# Mutating a minibinder against a WXG100 family protein

Target, a WXG100 family type VII secretion protein from Actinomycetes: MDPDELDRAAKVMRKMAVLDFHIGDDLKRGLTERAGADRIFGNSPAANNISAKWDQIITTLSRDVEDLGAKTQNMAENLERAADMYRSKEGQSADRFWRTI

Starting minibinder, 79 residues: MKKKKLKEFISIIKEYNKRRKILFDDTPSDDLIKIVDEFFEDIDENISTKAVEKFIDVGGEFLARALKITDLLYKIYVK

Here is the predicted structure of the unmutated complex.
Amino acid sequence: MDPDELDRAAKVMRKMAVLDFHIGDDLKRGLTERAGADRIFGNSPAANNISAKWDQIITTLSRDVEDLGAKTQNMAENLERAADMYRSKEGQSADRFWRTI
Amino acid sequence: MKKKKLKEFISIIKEYNKRRKILFDDTPSDDLIKIVDEFFEDIDENISTKAVEKFIDVGGEFLARALKITDLLYKIYVK
């Protein structure tokens, strides 16, 4: 594998991880504001149940996207590490490491 | 509320979950699909659809971006 191609892919992945973190934050902020949703759902027991599920959806989505960002960043770091290994070694260790990602 | 937008939103979540399974061997969105289905089953005609439509528009846009990132990761990782 060309080390420069690995670094270019890692650079793209790091940008995507930043976007993932921004998406998670925007989801939480935008859905937490709810465009007045607290008053839209009302105060009944049924409304409270719906509001609780709404909050659960927001929290779960935000968490999932933030986790994707963290995992994307880890993949980028692994590609950068593999690129460094290829540059410093002719070793099959770098090739084996790449195949396990 | 339009069922088409709801179906698109659920479809994006399902596709996202499938790609998470391939990339990371996890399925965090299985629970989310169930919760979303329950949420939409619990909504009746007396609850404003405006907040629900905003959720679908905002959530769908940002989740589609996350799906696109998983697609690019898949192309790099799986070839």

The site runs along the target's helices and includes the loop residues Ile40 and Phe41. It offers nonpolar side chains such as Met16, Trp54, Leu61 and Leu68, interspersed with charged ones such as Asp20, Asp26 and Lys53. The binder meets it with three helices. No binder here has been made or tested; all structures and binding effects are computed.

## Design 1

The mutations are p.Ile13Val/p.Phe55Ser/p.Ile69Leu. Binder Ile13 has no steady contact, while in helix 3 Phe55 lies against target Leu31 and Trp54, and Ile69 against target Met16.

The predicted effect on binding is positive, and all three are carried forward. Leu69 now reaches target Leu19 and Asp20 as well as Met16. Ser55 keeps only target Trp54, and Val13 stays clear. Leucine, branching farther from the backbone, may cover this patch better, though its contribution is not isolated.

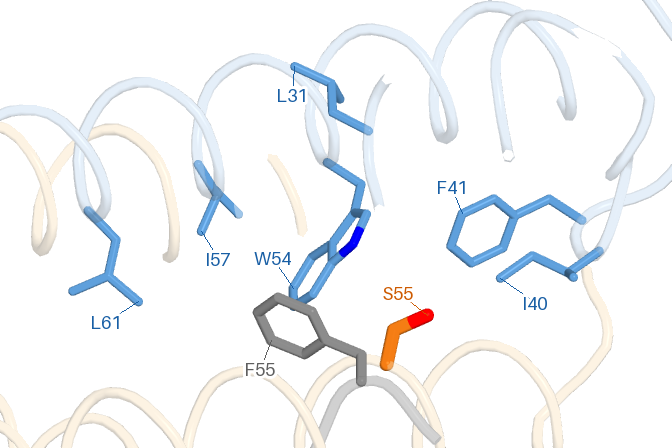
Close-up of p.Phe55Ser near target Leu31 and Trp54, with the old side chain gray, the new one orange and target residues blue. Throughout, dashed lines are the polar contacts of just the one model drawn; the text follows the consensus of the predictions, so the two can differ.

## Design 2

In p.Val52Ala/p.Leu63Glu, the helix 3 residues replaced rest on target Phe41 and Leu61, respectively.

The modeling suggests much looser binding than the running best, and yields no reliable placement of the binder. New contacts therefore cannot be read. Burying a carboxylate against target Leu61 would plausibly be costly, and alanine offers Phe41 less surface.

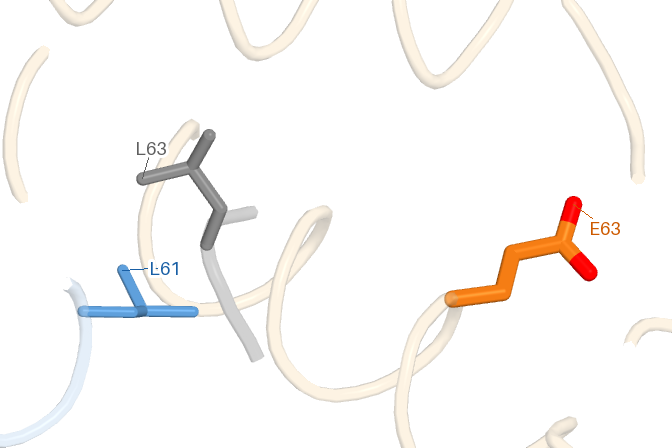
The p.Leu63Glu site beside target Leu61, with the variant laid onto the earlier design's pose.

## Design 3

Next comes p.Phe24Leu/p.Ser29Asn/p.Glu38Pro. Phe24, in helix 1, covers target Leu68, Lys71 and Met75. Loop residue Ser29 grazes target Asp64, and Glu38, in helix 2, forms a salt bridge with target Lys53.

It would seem that these mutations leave predicted affinity lower, although the binder's position is uncertain. Proline cannot form the salt bridge and may distort the helix, while leucine lacks the ring's broad face.

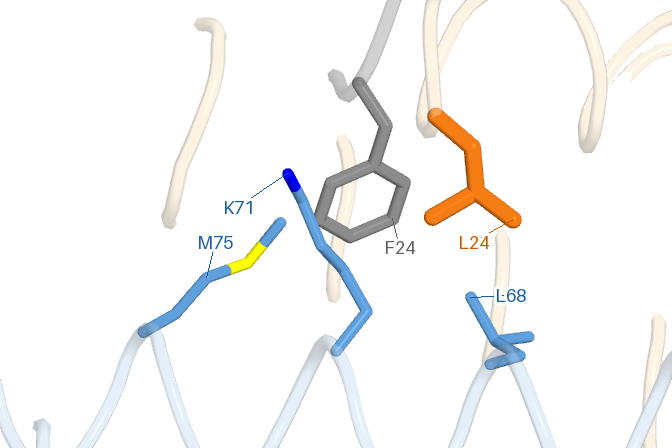
The p.Phe24Leu site with target Leu68, Lys71 and Met75.

## Design 4

The pair p.Phe24Trp/p.Leu63Val changes the ring over target Leu68, Lys71 and Met75, and the side chain on target Leu61.

The entry is predicted to be strongly unfavorable for binding, with no trustworthy complex to inspect. Tryptophan may be too bulky, or valine too short and poorly suited to a helix. Phe24 could be a close fit, but neither its smaller nor its larger replacement is tried alone.

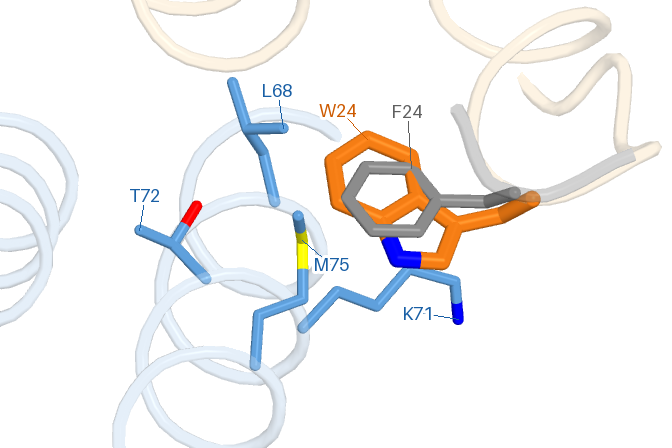
The p.Phe24Trp site with target Leu68, Lys71, Thr72 and Met75.

## Design 5

With p.Ser48Met/p.Ala51Glu, the changes fall on a loop serine without steady contacts and a helix 3 alanine touching target Ile40 and Phe41.

The computed effect on binding is strongly positive, and this becomes the running best. Glu51 keeps only target Ile40, and Met48 finds no steady partner. Elsewhere, binder Phe9 and Val13 gain target Leu61 and Tyr16 gains target Val65, while binder Ile47 loses some packing. The local contacts do not explain the gain; the binder may settle differently, bringing helix 1 closer.

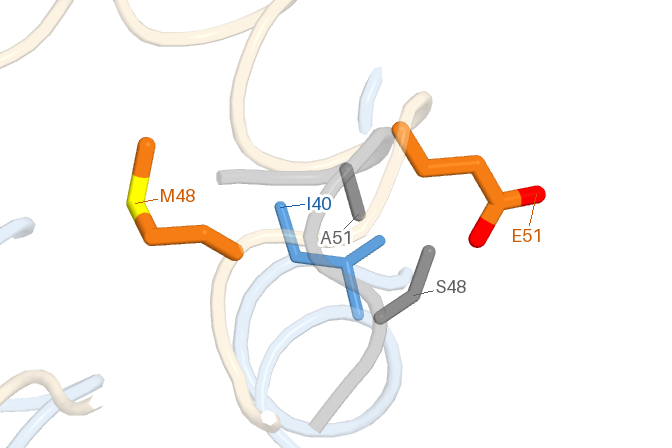
Close-up of p.Ser48Met/p.Ala51Glu with target Ile40, the old binder laid onto the new pose.

## Design 6

Both mutations in p.Leu63Phe/p.Leu72Ile lie in helix 3, where Leu63 meets target Leu61 and Leu72 meets target Met16.

The modeled complex suggests that binding loosens greatly. Phe63 adds target Val65 and Ile72 keeps Met16, but binder Arg65 and Ala66 lose target Ile23, and binder Tyr16 loses Val65. The ring may wedge the helix away. With glutamate and valine also appearing in poor designs, position 63 seems to prefer leucine's size and shape.

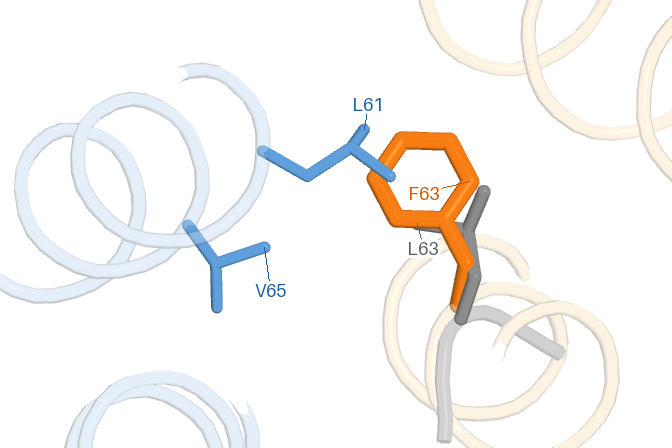
The p.Leu63Phe site with target Leu61 and Val65.

## Design 7

This design carries p.Phe39Asp/p.Val52Trp/p.Ser55Asn. Phe39, in helix 2, nestles among target Phe41, Ile50, Trp54 and Ile57. Val52 touches target Ile40 and Phe41, and Ser55 only brushes target Arg34, Ile40 and Trp54.

Predicted affinity would seem to end up lower. Asp39 leaves the nonpolar cluster for a salt bridge with target Lys53, and binder Glu38 loses its own bridge there. Trp52 spreads onto target Ile50 and Trp54, and Asn55 hydrogen-bonds to Trp54. These additions apparently do not replace the buried phenyl ring.

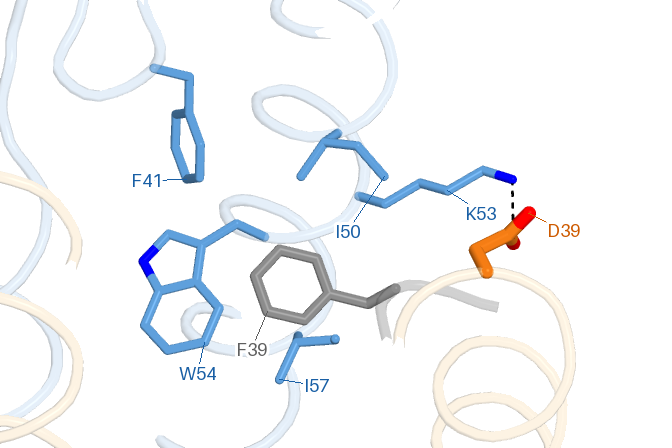
The p.Phe39Asp site with target Phe41, Ile50, Lys53, Trp54 and Ile57.

## Design 8

In p.Phe39Asn/p.Leu72Val, the same ring in the target's Trp54 cluster is replaced, along with the leucine on target Met16.

This entry is computed to be strongly unfavorable for binding. Asn39 touches only target Lys53, and Val72 has no steady contact. Nonpolar packing is lost at two separate patches, which probably explains the size of the drop.

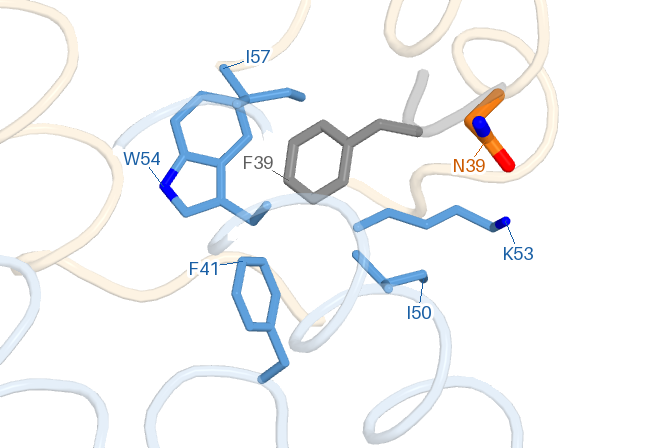
The p.Phe39Asn site with target Phe41, Ile50, Lys53, Trp54 and Ile57.

## Design 9

Helix 3 receives p.Ile56Thr/p.Phe62Leu/p.Leu69Asp. Ile56 rests on target Trp54, Phe62 on target Asp26 and Leu27, and Leu69 on target Met16, Leu19 and Asp20.

The expected effect on binding is negative. Thr56 and Leu62 keep their partners, but Asp69 loses target Leu19 and puts a negative charge near target Asp20. Binder Arg65 and Ala66 also leave target Ile23. Reduced packing and repulsion at position 69 are likely contributors.

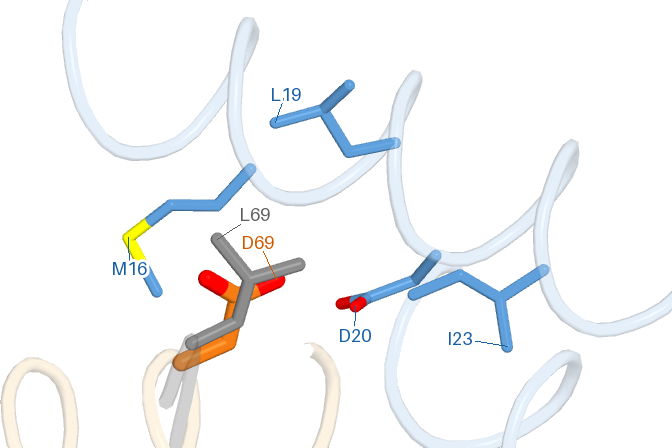
The p.Leu69Asp site with target Met16, Leu19, Asp20 and Ile23.

## Design 10

The pair p.Leu69Lys/p.Tyr77Met alters the leucine over target Met16, Leu19 and Asp20, and the helix 3 tyrosine on target Met75.

The model suggests far looser binding than the running best. Lys69 forms a salt bridge with target Asp20 and keeps Leu19, but gives up Met16. Met77 retains target Met75, while the binder's contacts with target Ile23 again disappear. Since both charges accompany losses, position 69 probably needs nonpolar packing more than a partner for Asp20.

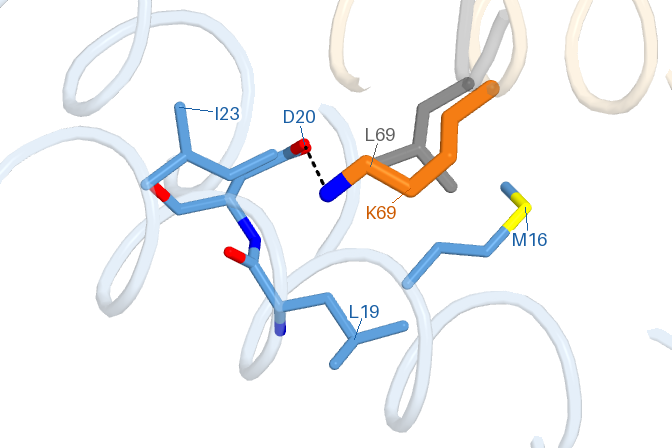
The p.Leu69Lys site with target Met16, Leu19, Asp20 and Ile23.

## Design 11

Here the mutations are p.Asn17Gln/p.Gly59Ala/p.Phe62Asp. Asn17, in helix 1, has no steady contact. In helix 3, Gly59 skims target Leu27, and Phe62 lies against target Asp26 and Leu27.

It would seem that predicted affinity is higher, and all three join the running best. Ala59 rests on target Trp54, and Gln17 grazes target Asp64. Asp62 keeps target Leu27 but sits near the like-charged target Asp26. Binder Arg65 gains a salt bridge to that aspartate, and Tyr77 reaches target Leu79. Alanine may add packing and steady the helix, while the arginine could offset the repulsion.

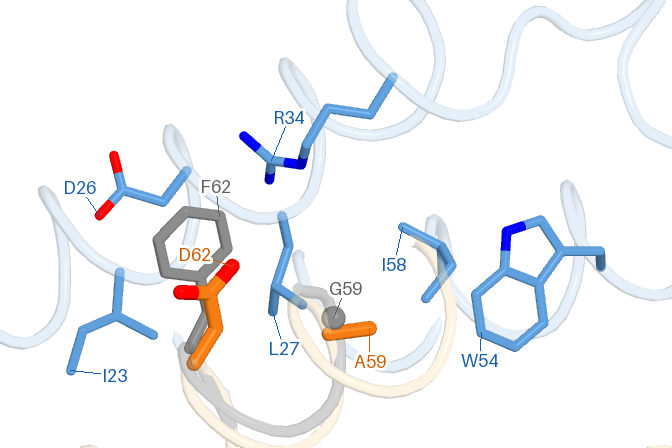
Close-up of p.Gly59Ala/p.Phe62Asp with target Asp26, Leu27 and Trp54.

## Design 12

In p.Phe39Tyr/p.Leu72Phe/p.Leu73His, Phe39 starts in the target's Trp54 cluster and Leu72 on target Met16. Leu73, in helix 3, spans target Met13, Met16, Thr72 and Met75.

The entry is modeled as strongly unfavorable for binding. Tyr39 touches only target Ile50 and Lys53, and Phe72 keeps Met16. His73 hydrogen-bonds to target Asp20 and Thr72 but loses Met13 and Met75. Both nonpolar patches seem to resist polar groups, even an added hydroxyl.

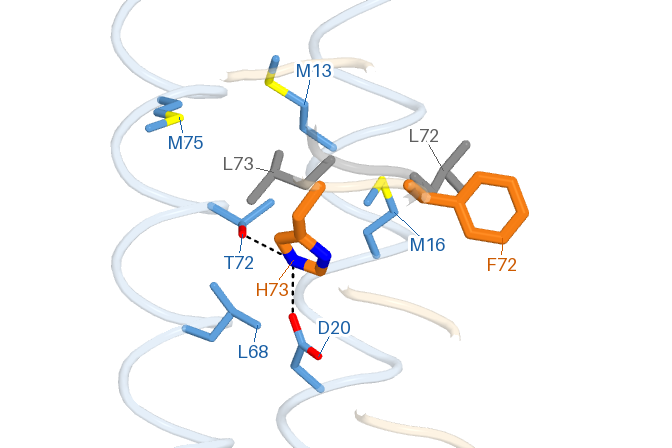
Close-up of p.Leu72Phe/p.Leu73His with target Met13, Met16, Asp20, Thr72 and Met75.

## Design 13

The pair p.Phe40Ile/p.Glu53Met changes residues in helices 2 and 3 that have no steady contact with the target.

The predicted effect on binding is negative. Neither replacement reaches the target, and binder Ile43 loses target Phe41. The contacts say little about why; altered packing within the binder is one possibility.

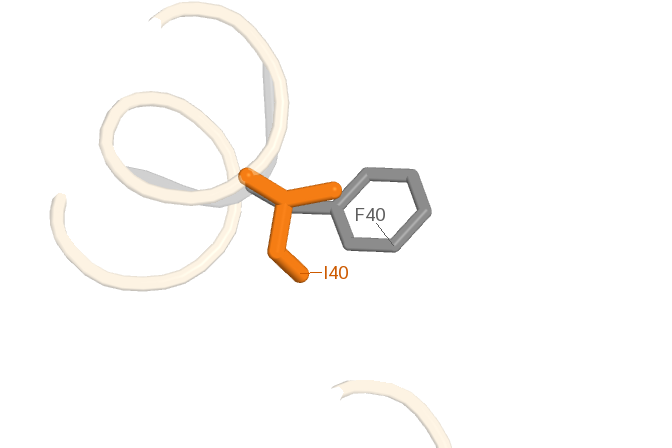
The p.Phe40Ile site, with no target residue close enough to be drawn.

## Design 14

Next is p.Asp42Glu/p.Ile43Gln/p.Leu72Phe. Asp42, in helix 2, touches target Ile50 and pairs with target Lys53. Loop residue Ile43 rests on target Phe41, and Leu72 on target Met16.

The modeled complex suggests weaker binding. Glu42 keeps the salt bridge but leaves target Ile50, which Gln43 only brushes, and Phe72 stays on Met16. Losing nonpolar cover over target Phe41 and Ile50 may be the cost.

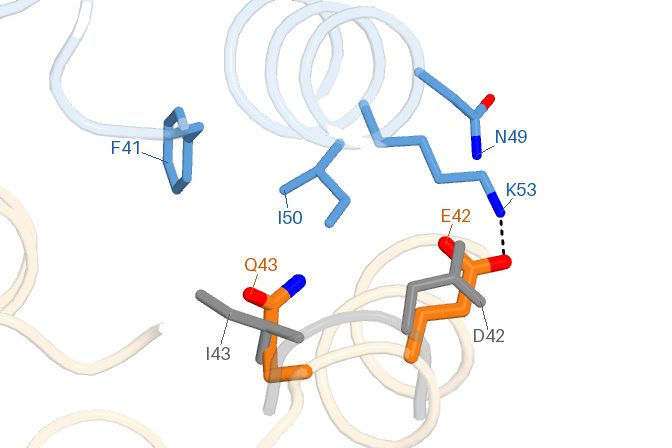
Close-up of p.Asp42Glu/p.Ile43Gln with target Phe41, Asn49, Ile50 and Lys53.

## Design 15

The mutations p.Ala64Glu/p.Arg65Lys/p.Tyr77Val all lie in helix 3. Ala64 has no steady contact, Arg65 touches target Ile23 and pairs with target Asp26, and Tyr77 covers target Met13, Met75 and Leu79.

Predicted affinity would seem to stay about where it was, and the running best is kept. Glu64 makes no steady contact, Lys65 keeps only target Ile23, and Val77 only target Met75. The salt bridge and the tyrosine's wider reach therefore look dispensable, at least in this combination.

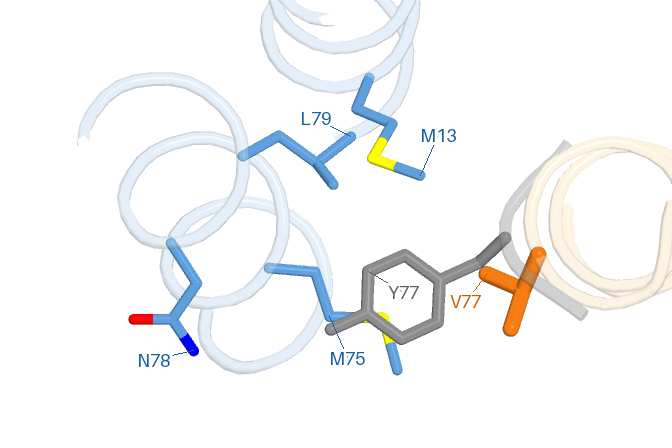
The p.Tyr77Val site with target Met13, Met75, Asn78 and Leu79.

## Design 16

This design carries p.Arg20Met/p.Arg65Asp/p.Leu73Gln. Arg20, in helix 1, hydrogen-bonds to the backbone of target Asp64 and pairs with target Asp67, close to target Lys71. Arg65 meets target Ile23 and Asp26, and Leu73 spans target Met13, Met16, Thr72 and Met75.

The entry is predicted to be strongly unfavorable for binding. Met20 trades its polar links for target Leu68, and Asp65 hardly reaches target Ile23. Gln73, like histidine, bonds to target Asp20 and Thr72 while losing Met13 and Met75. Those hydrogen bonds again seem a poor exchange, though removing two arginines near target acids may also matter.

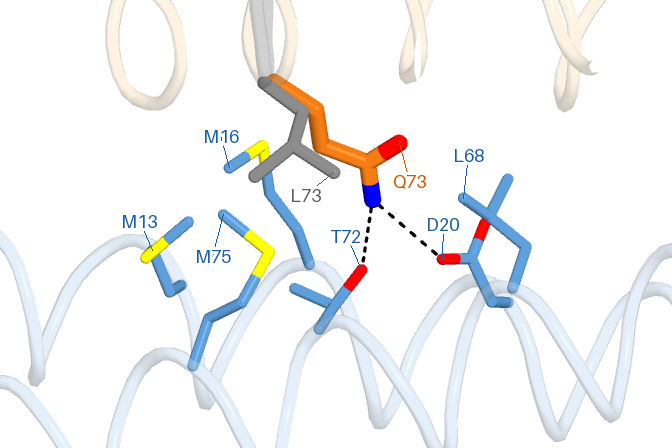
The p.Leu73Gln site with target Met13, Met16, Asp20, Thr72 and Met75.

## The final design

The overall best is design 11, which accumulates p.Ile13Val/p.Asn17Gln/p.Ser48Met/p.Ala51Glu/p.Phe55Ser/p.Gly59Ala/p.Phe62Asp/p.Ile69Leu. It is predicted to bind far better than the start, with a confidently modeled interface.

Final sequence: MKKKKLKEFISIVKEYQKRRKILFDDTPSDDLIKIVDEFFEDIDENIMTKEVEKSIDVAGEDLARALKLTDLLYKIYVK

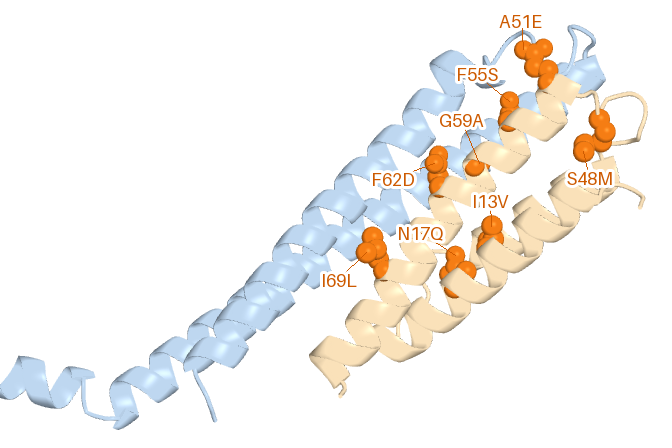
The whole final complex, target pale blue and binder pale orange, with side chains that differ from the start as orange spheres.

## What the target wants

Because the mutations come in groups, preferences at single positions are inferences. The predictions favor well-fitted nonpolar side chains: binder Phe39 in the cluster around target Trp54, Phe24 over target Leu68 and Met75, Leu63 on target Leu61, and leucines 69, 72 and 73 around target Met16. Binder Ile43 on target Phe41 and Ala59 on target Trp54 add support.

They also favor keeping binder Arg20 opposite target Asp67, and Glu38 and Asp42 opposite target Lys53. Positions 51, 55 and 62 accept polar residues, and positions 65 and 77 tolerate lysine and valine, respectively.

The predictions disfavor polar groups at binder positions 39, 69 and 73, even when these gain salt bridges or hydrogen bonds. They also argue against reshaping side chains 24, 63 and 72, placing proline in helix 2, or assuming that a residue away from the target, such as binder Phe40, is free to change.